The starting design was a 68-residue helical minibinder that laid its second and fourth helices against a largely helical face of its target, a STAS domain-containing protein from Actinomycetes. All structures and outcomes were computed, and none was measured at the bench.

Target sequence: MDAPVFVVGPSARRADVPVLSARLAAIVRDTPADVVICDVRAITSPDAGTVDVLARLQLIARRLGYGIRLYGADPRLRALLLLTGLDEVLPVLSVDLVQVGREPEEREDPADVQERVDPGDLVT

Starting design: SPESRRARLLRLLRELGVPEAEELVSFFEDDEAMDAYRYLRRRKKRGEFPREAVRDMFLAKMEGRLPD

The two are predicted to dock like this:
């Protein structure tokens, strides 16, 4: 199952969303996957406008039945997504999509994880 | 009050404990800031979690559903 890839250039602005939306729709048409990979590696100076464009594309993809995954997000973009809370609907792909790495080495012994897992935090 | 719409939004975001409130305000033109302010103020009155309210506000803004 191959997820379609949609590339977003470094100059993408809100005014480009109609064209980007049409291209997104064309790329995902007749695709059996329910995820589209949004390649943002070309965006090296992200700002609020970058987040605005991506959030609008996410809404369009969702209406078409697709979830977006961001590939190659600059650390600044990740910070902006976290700040706005949009990281939950624009998840960034882990760089480790290739499972056949050599030695995963860090199997993550939970010695410190026990401090991070707090099951009693949520109350209604 | 002569407080600008963005200033009202900024003050509310800071009251809600939202980090980087000044940067968040930059996402809104002045005419959009009052709608965002009203949205968040309503959510605050209902005792809702601030982080989810901010996320939901941005999603509503992108869909053109931010209430007056």
């Amino acid at each position: 199952m191959d997820a379609p890839v949609f590339v977003v250039g470094p100059s993408a602005r809100r005014a480009d969303v109609p064209v980007l939306s049409a291209r997104l729709a064309a790329i995902v048409r007749d695709t059996p996957a329910d995820v589209v990979i949004c390649d943002v590696r070309a965006i090296t100076s992200p700002d609020a406008g970058t987040v605005d464009v991506l959030a609008r594309l996410q809404l369009i993809a969702r209406r078409l039945g697709y979830g977006i995954r961001l590939y190659g997000a600059d650390p600044r973009l990740r910070a902006l997504l976290l700040l706005t809370g949009l990281d939950e609907v624009l998840p960034v792909l882990s760089v480790d999509l290739v499972q056949v790495g050599r030695e995963p080495e860090e199997r993550e012994d939970p010695a410190d994880v026990q401090e991070r897992v707090d099951p009693g935090d949520l109350v209604t | 009050s002569p407080e600008s719409r963005r200033a009202r939004l900024l003050r509310l975001l800071r009251e809600l404990g939202v980090p980087e409130a000044e940067e968040l305000v930059s996402f809104f033109e002045d005419d959009e800031a009052m709608d965002a302010y009203r949205y968040l103020r309503r959510r605050k009155k209902r005792g809702e979690f601030p982080r989810e309210a901010v996320r939901d506000m941005f999603l509503a803004k992108m869909e053109g559903r931010l209430p007056d």

At the center of the interface, binder L24, F27, V54 and F58 surrounded target T84. Binder E20 and E23 lay against target L83, while binder M62 reached target D52, A55, R56 and L59. Salt bridges joined binder E23, R55 and E63 to target R76, E88 and R62, respectively. Each candidate carried replacements in the binder and was compared with the parent, the best design up to that point.

## Candidate 1

E23P/E29G/F58L removed the glutamate paired with target R76 and the ring resting on target T84 and L86; binder E29 had no persistent contact. The combination was predicted to be deleterious and was dropped. No reliable binding arrangement emerged. Proline may have disturbed helix 2, or leucine may have filled the ring's space poorly.

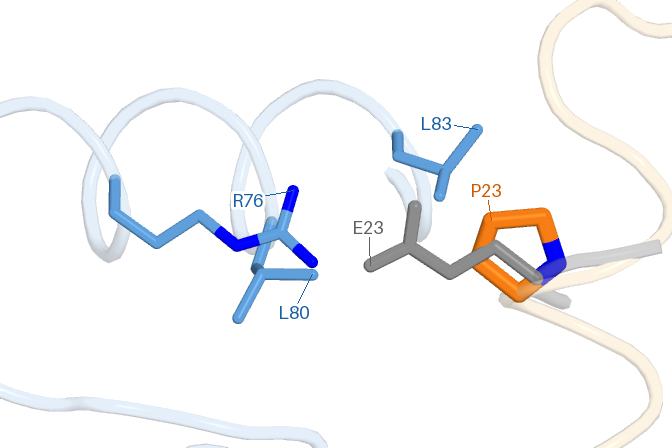
E23P overlaid on the parent's pose near target R76, L80 and L83, with the old side chain in gray, the new one in orange and target residues in blue. In every panel, a dashed line is a polar contact in that particular model; the discussion ignores those that don't recur across predictions.

## Candidate 2

In E20I/F27L, the original loop glutamate touched target L83, and the phenylalanine covered target A48, V51 and T84. The candidate scored below the parent and could not be placed with confidence. Leucine is hydrophobic but lacks a broad, flat face, which may have mattered over these small target side chains.

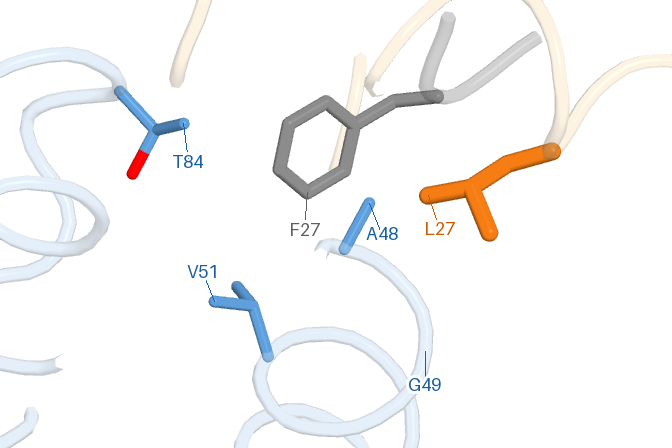
F27L beside target A48, G49, V51 and T84.

## Candidate 3

F27I/F58L exchanged both aromatic rings around target T84 for aliphatic side chains. This was expected to reduce affinity, so the starting design remained the parent. The binder's position became uncertain, perhaps because two smaller residues left the center underfilled.

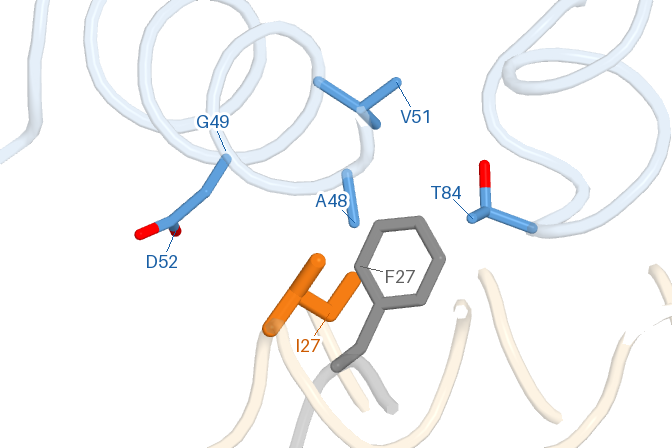
F27I with target A48, V51, D52 and T84.

## Candidate 4

E20G/M62Y removed a side chain lying on target L83 and put a ring where methionine had met target D52, A55, R56 and L59. The pair was predicted to be strongly beneficial and was carried forward.

Binder G20 only grazed target L83. Binder Y62 retained target D52, A55 and R56 as neighbors, traded target L59 for L86, and formed a hydrogen bond to target D52. Tyrosine plausibly suited this mixed surface by offering both a ring for packing and a hydroxyl for the carboxylate, although glycine may also have contributed.

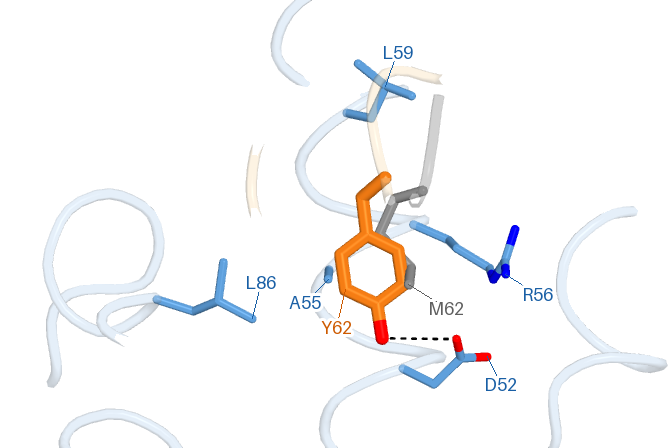
M62Y among target D52, A55, R56, L59 and L86.

## Candidate 5

E32F/F58H/Y62A altered a glutamate paired with target R14, the ring on target T84 and L86, and the tyrosine bonded to target D52. It scored far below the parent, with no dependable model of the complex. Loss of the salt bridge, a more polar central ring and truncation of the tyrosine could each have contributed.

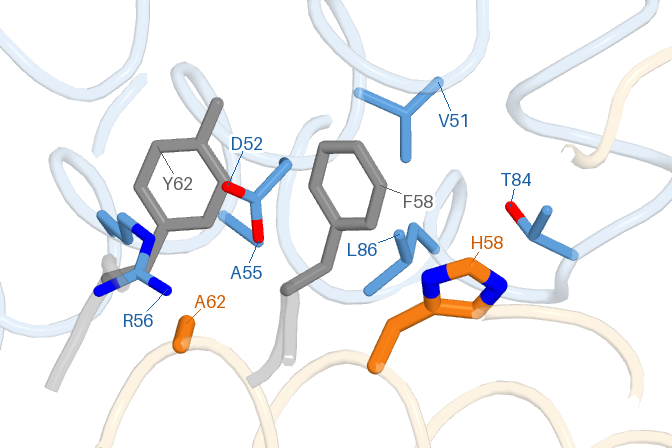
Y62A and F58H near target D52, A55, R56, T84 and L86.

## Candidate 6

P19Y/F58Q replaced a loop proline that brushed target L83 and the phenylalanine against target T84 and L86. The replacements were predicted to be very harmful. The binding mode was unresolved, but a polar amide probably made a poor partner for target L86, and the loop may have changed shape without proline.

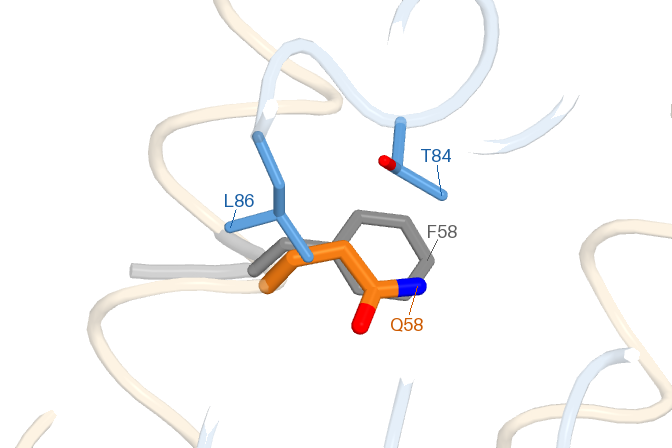
F58Q superimposed on the parent's pose beside target T84 and L86.

## Candidate 7

Before R51F/L59V/Y62L, binder R51 had no lasting contact, binder L59 touched target V89, and binder Y62 met target D52, A55, R56 and L86. Affinity was expected to fall sharply, and the parent was kept. The candidate found no clear seat on the target, possibly because two contacting side chains had been shortened at once.

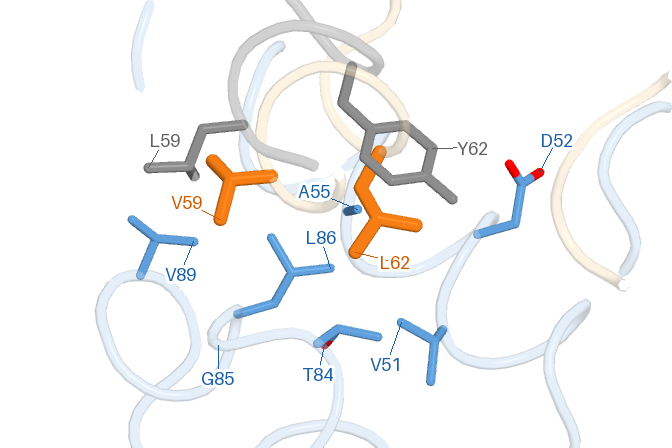
Y62L and L59V overlaid on the parent's pose near target D52, A55, L86 and V89.

## Candidate 8

E23K reversed the charge of a residue that, in this parent, lay on target L80 and L83 without its earlier salt bridge to target R76. The replacement was predicted to be helpful, and the candidate became the parent.

Lysine touched the same two leucines, as its long hydrocarbon stem allows, and binder F27 gained contact with target L80. Binder K61 no longer sat near the like charge of target R56, but binder E32 lost its salt bridge to target R14 and binder Y62 its hydrogen bond to target D52. Better packing and less repulsion may have outweighed these losses.

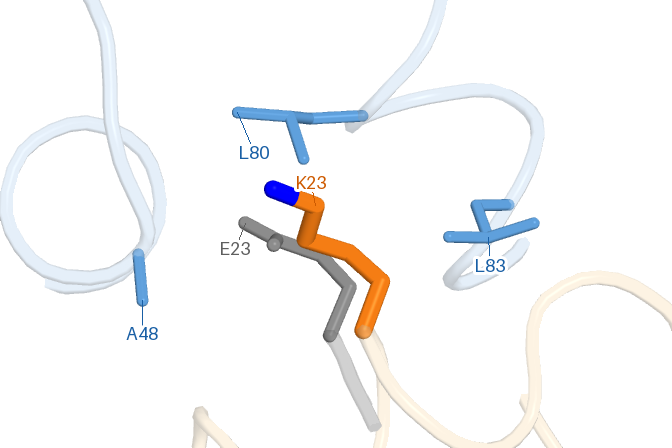
E23K beside target A48, L80 and L83.

## Candidate 9

V54N substituted an amide for the valine packed against target T84. This single replacement was predicted to be strongly deleterious. Asparagine only skimmed target L83 and T84, and the binder shifted, separating its L59 from target L86 and its E63 from target L59. The compact, nonpolar valine apparently helped seat helix 4 in a way that a polar residue of similar size could not.

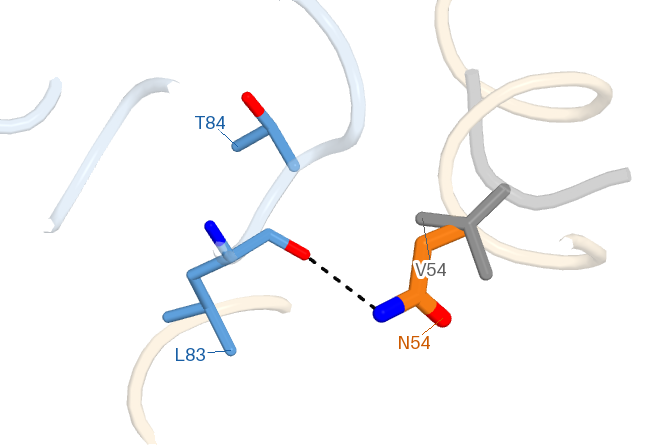
V54N next to target L83 and T84.

## Candidate 10

F27L/R55G/L59I changed the ring over target A48, V51, L80 and T84, the arginine paired with target E88, and the leucine on target L86 and V89. The candidate scored far below the parent, and its placement was unreliable. Glycine removed a salt-bridging side chain and may have loosened helix 4, while the other replacements reshaped the packing surface.

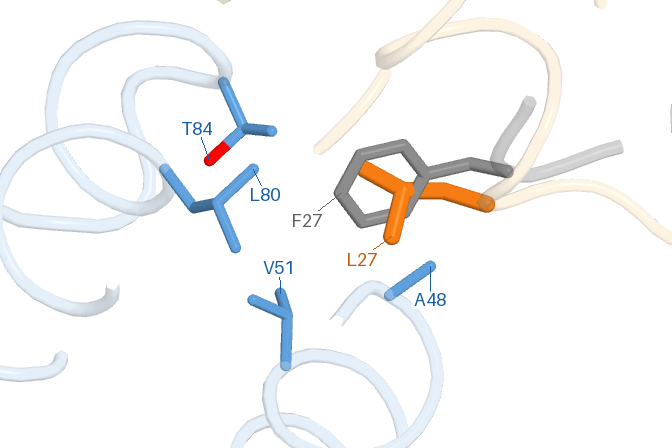
F27L with target A48, V51, L80 and T84.

## Candidate 11

In L24I/S26A/F58Y, the leucine had rested on target L83 and T84, the serine had grazed target A48, and the phenylalanine had met target T84 and L86. The set was expected to reduce affinity greatly, and it yielded no well-defined complex. The cluster around target T84 may have had little room for a differently branched side chain or an added hydroxyl.

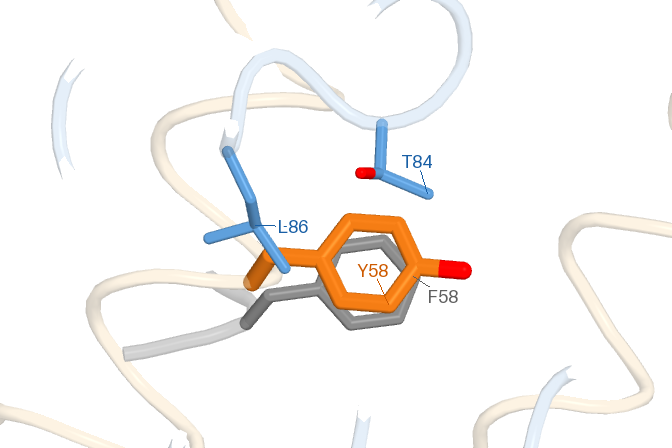
F58Y beside target T84 and L86.

## Candidate 12

K23A/F58Y/L59Y trimmed the lysine on target L80 and L83 and enlarged two residues that shared target L86. Together they were predicted to be very harmful.

Binder A23 made no stable contact, binder Y58 kept target T84 but lost L86, and binder Y59 still touched target L86 and V89. Binder V54 also left target T84, and binder K61 again approached target R56. Poorer central packing was a likely cause, and the restored hydrogen bond from binder Y62 to target D52 did not compensate.

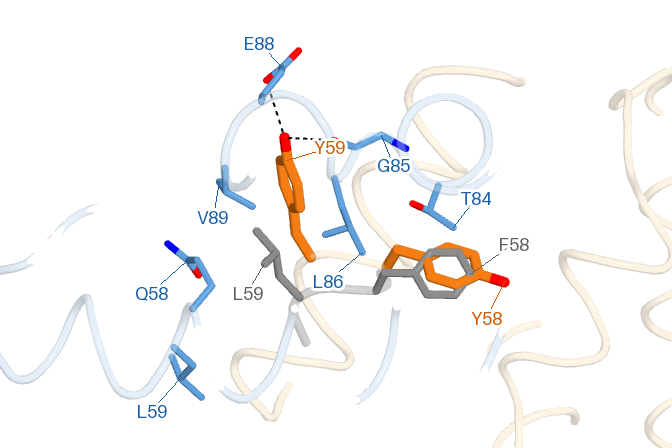
L59Y and F58Y near target T84, L86, E88 and V89.

## Candidate 13

Y62K/E63Y replaced the tyrosine on target D52, A55 and R56 and the glutamate on target L59. It scored far below the parent, leaving the interface undefined. Lysine could in principle have paired with target D52, but it lacked a ring and may have been repelled by target R56. The effect of E63Y could not be separated.

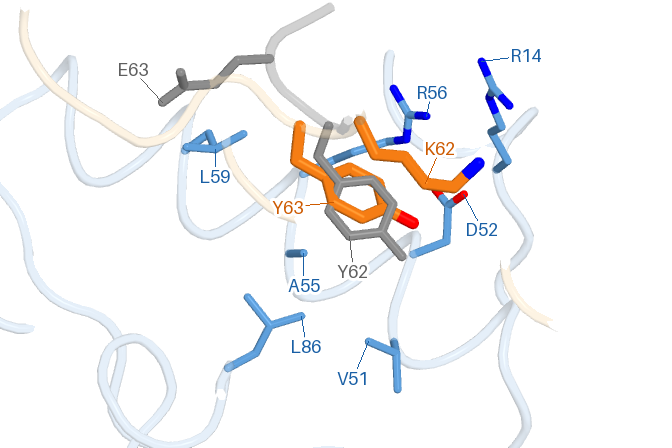
Y62K and E63Y superimposed on the parent's pose near target D52, A55, R56 and L59.

## Candidate 14

L24M/S26L/F58Q altered two neighbors of target T84 and the serine at the edge of target A48. The combination was predicted to be highly deleterious and gave no trustworthy arrangement. As in candidate 6, glutamine may have been too polar for this site, although it again arrived with other replacements.

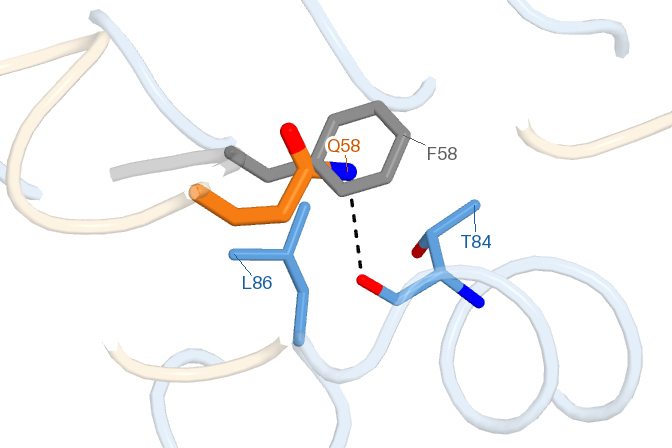
F58Q with target T84 and L86.

## Candidate 15

S4E/L10A/F49A changed two residues in helix 1 and one in a loop, none in sustained contact with the target. The set was expected to enhance affinity, and all three replacements passed into the new parent.

The new residues likewise stayed off the interface. Elsewhere, binder Y62 gained a backbone hydrogen bond to target R56, and binder K23 lost contact with target L80. A subtle adjustment of the binder's fold was possible, but the contacts did not reveal which replacement helped or how.

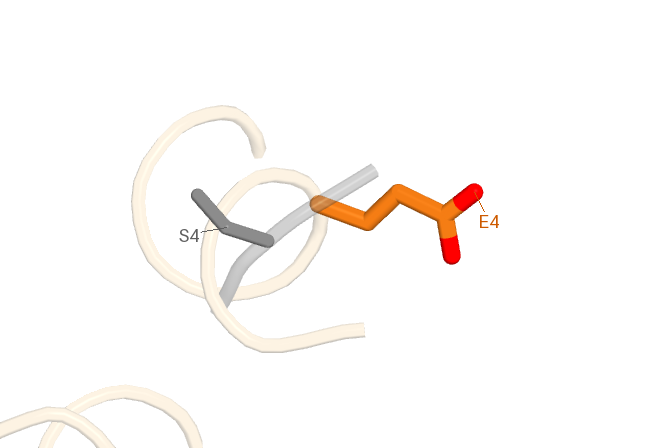
S4E, with no target residue near enough to be drawn.

## Candidate 16

F58S/Y62H shrank both the ring on target T84 and L86 and the ring on target D52, A55 and R56. The pair was predicted to be harmful and was not retained.

Serine still touched both neighbors and formed a hydrogen bond to the backbone of target T84. Histidine made a hydrogen bond to target D52 but lost target R56. The new polar contacts apparently did not repay the loss of aromatic surface.

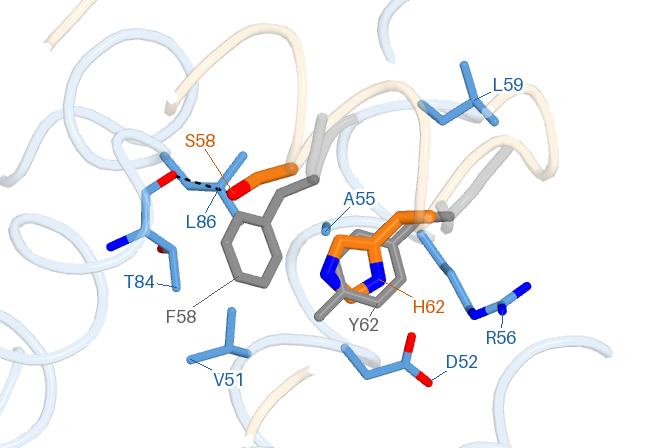
Y62H and F58S among target D52, A55, R56, T84 and L86.

## Candidate 17

K23E/R41E/Y62M restored two starting residues, where lysine touched target L83 and tyrosine touched target D52, A55 and R56, and reversed a charge outside the interface. The candidate scored far below the parent.

Both restored residues kept those packing partners, but the backbone hydrogen bond to target R56 disappeared. This modest difference hardly explained so large a decline; loss of the ring or the much more negative charge may have added to it.

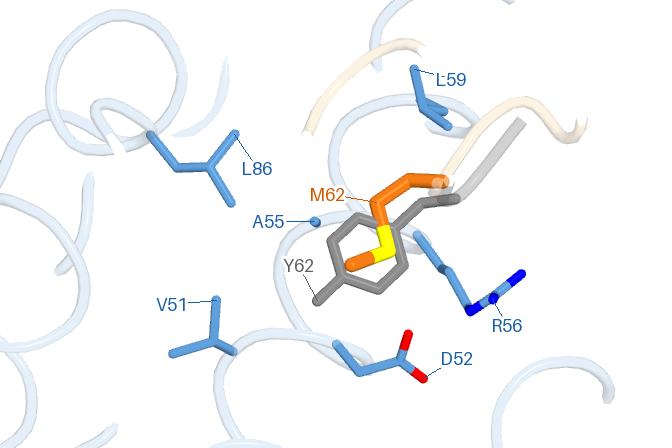
Y62M beside target D52, A55 and R56.

## Candidate 18

G20T added a branched side chain to the loop glycine that lightly touched target L83. It was predicted to be strongly deleterious, and the parent stood.

Threonine made equally slight contact, while binder Y62 lost its backbone hydrogen bond to target R56. Local contacts offered no explanation. Glycine permits backbone angles that are costly for other residues, so it may have let the loop position the neighboring helix favorably.

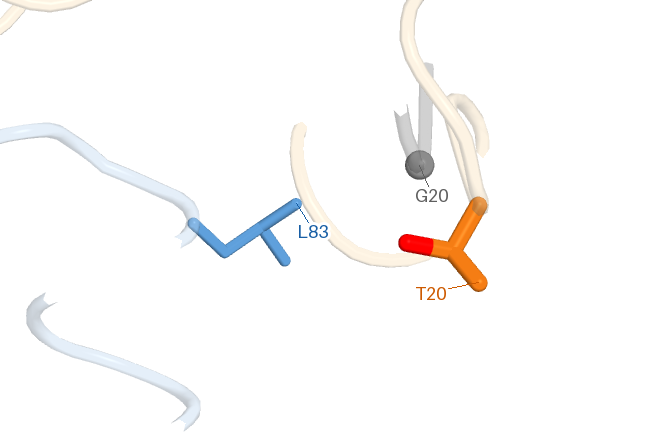
G20T next to target L83.

## The resulting design

Candidate 15 was the best design overall. It carried S4E/L10A/E20G/E23K/F49A/M62Y, scored far above the starting design and had a confidently predicted interface.

Final design: SPEERRARLARLLRELGVPGAEKLVSFFEDDEAMDAYRYLRRRKKRGEAPREAVRDMFLAKYEGRLPD

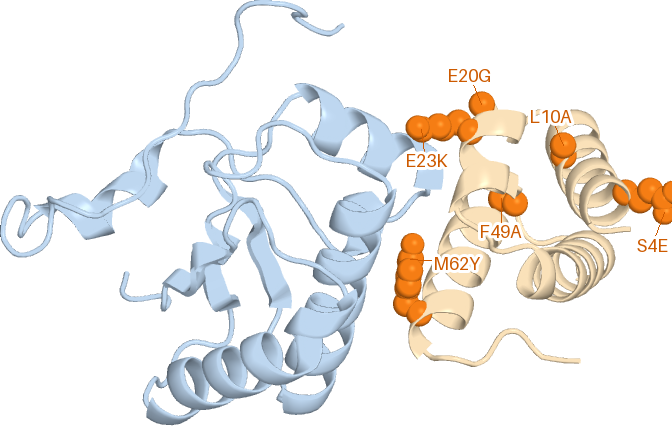
The final complex, with the target in pale blue, the binder in pale orange and side chains that differ from the start as orange spheres.

The predictions favored a hydrophobic cluster around target T84, formed by binder L24, F27, V54 and F58 and extending onto target A48, V51, L80, L83 and L86. The case for a nonpolar residue at binder position 54 rested on a single replacement. Every candidate that altered either phenylalanine also fell below its parent, though always alongside other changes.

Around this center, the favored binder had tyrosine at position 62 against target D52, A55 and R56, and leucine at 59 against target L86 and V89. Binder R55 and E63 supplied complementary charges for target E88 and R62. Single replacements supported lysine over glutamate at binder position 23 and glycine over threonine at 20.

The predictions argued against smaller or more polar side chains in the central cluster, a branched residue at binder position 20, and giving up aromatic packing for additional hydrogen bonds.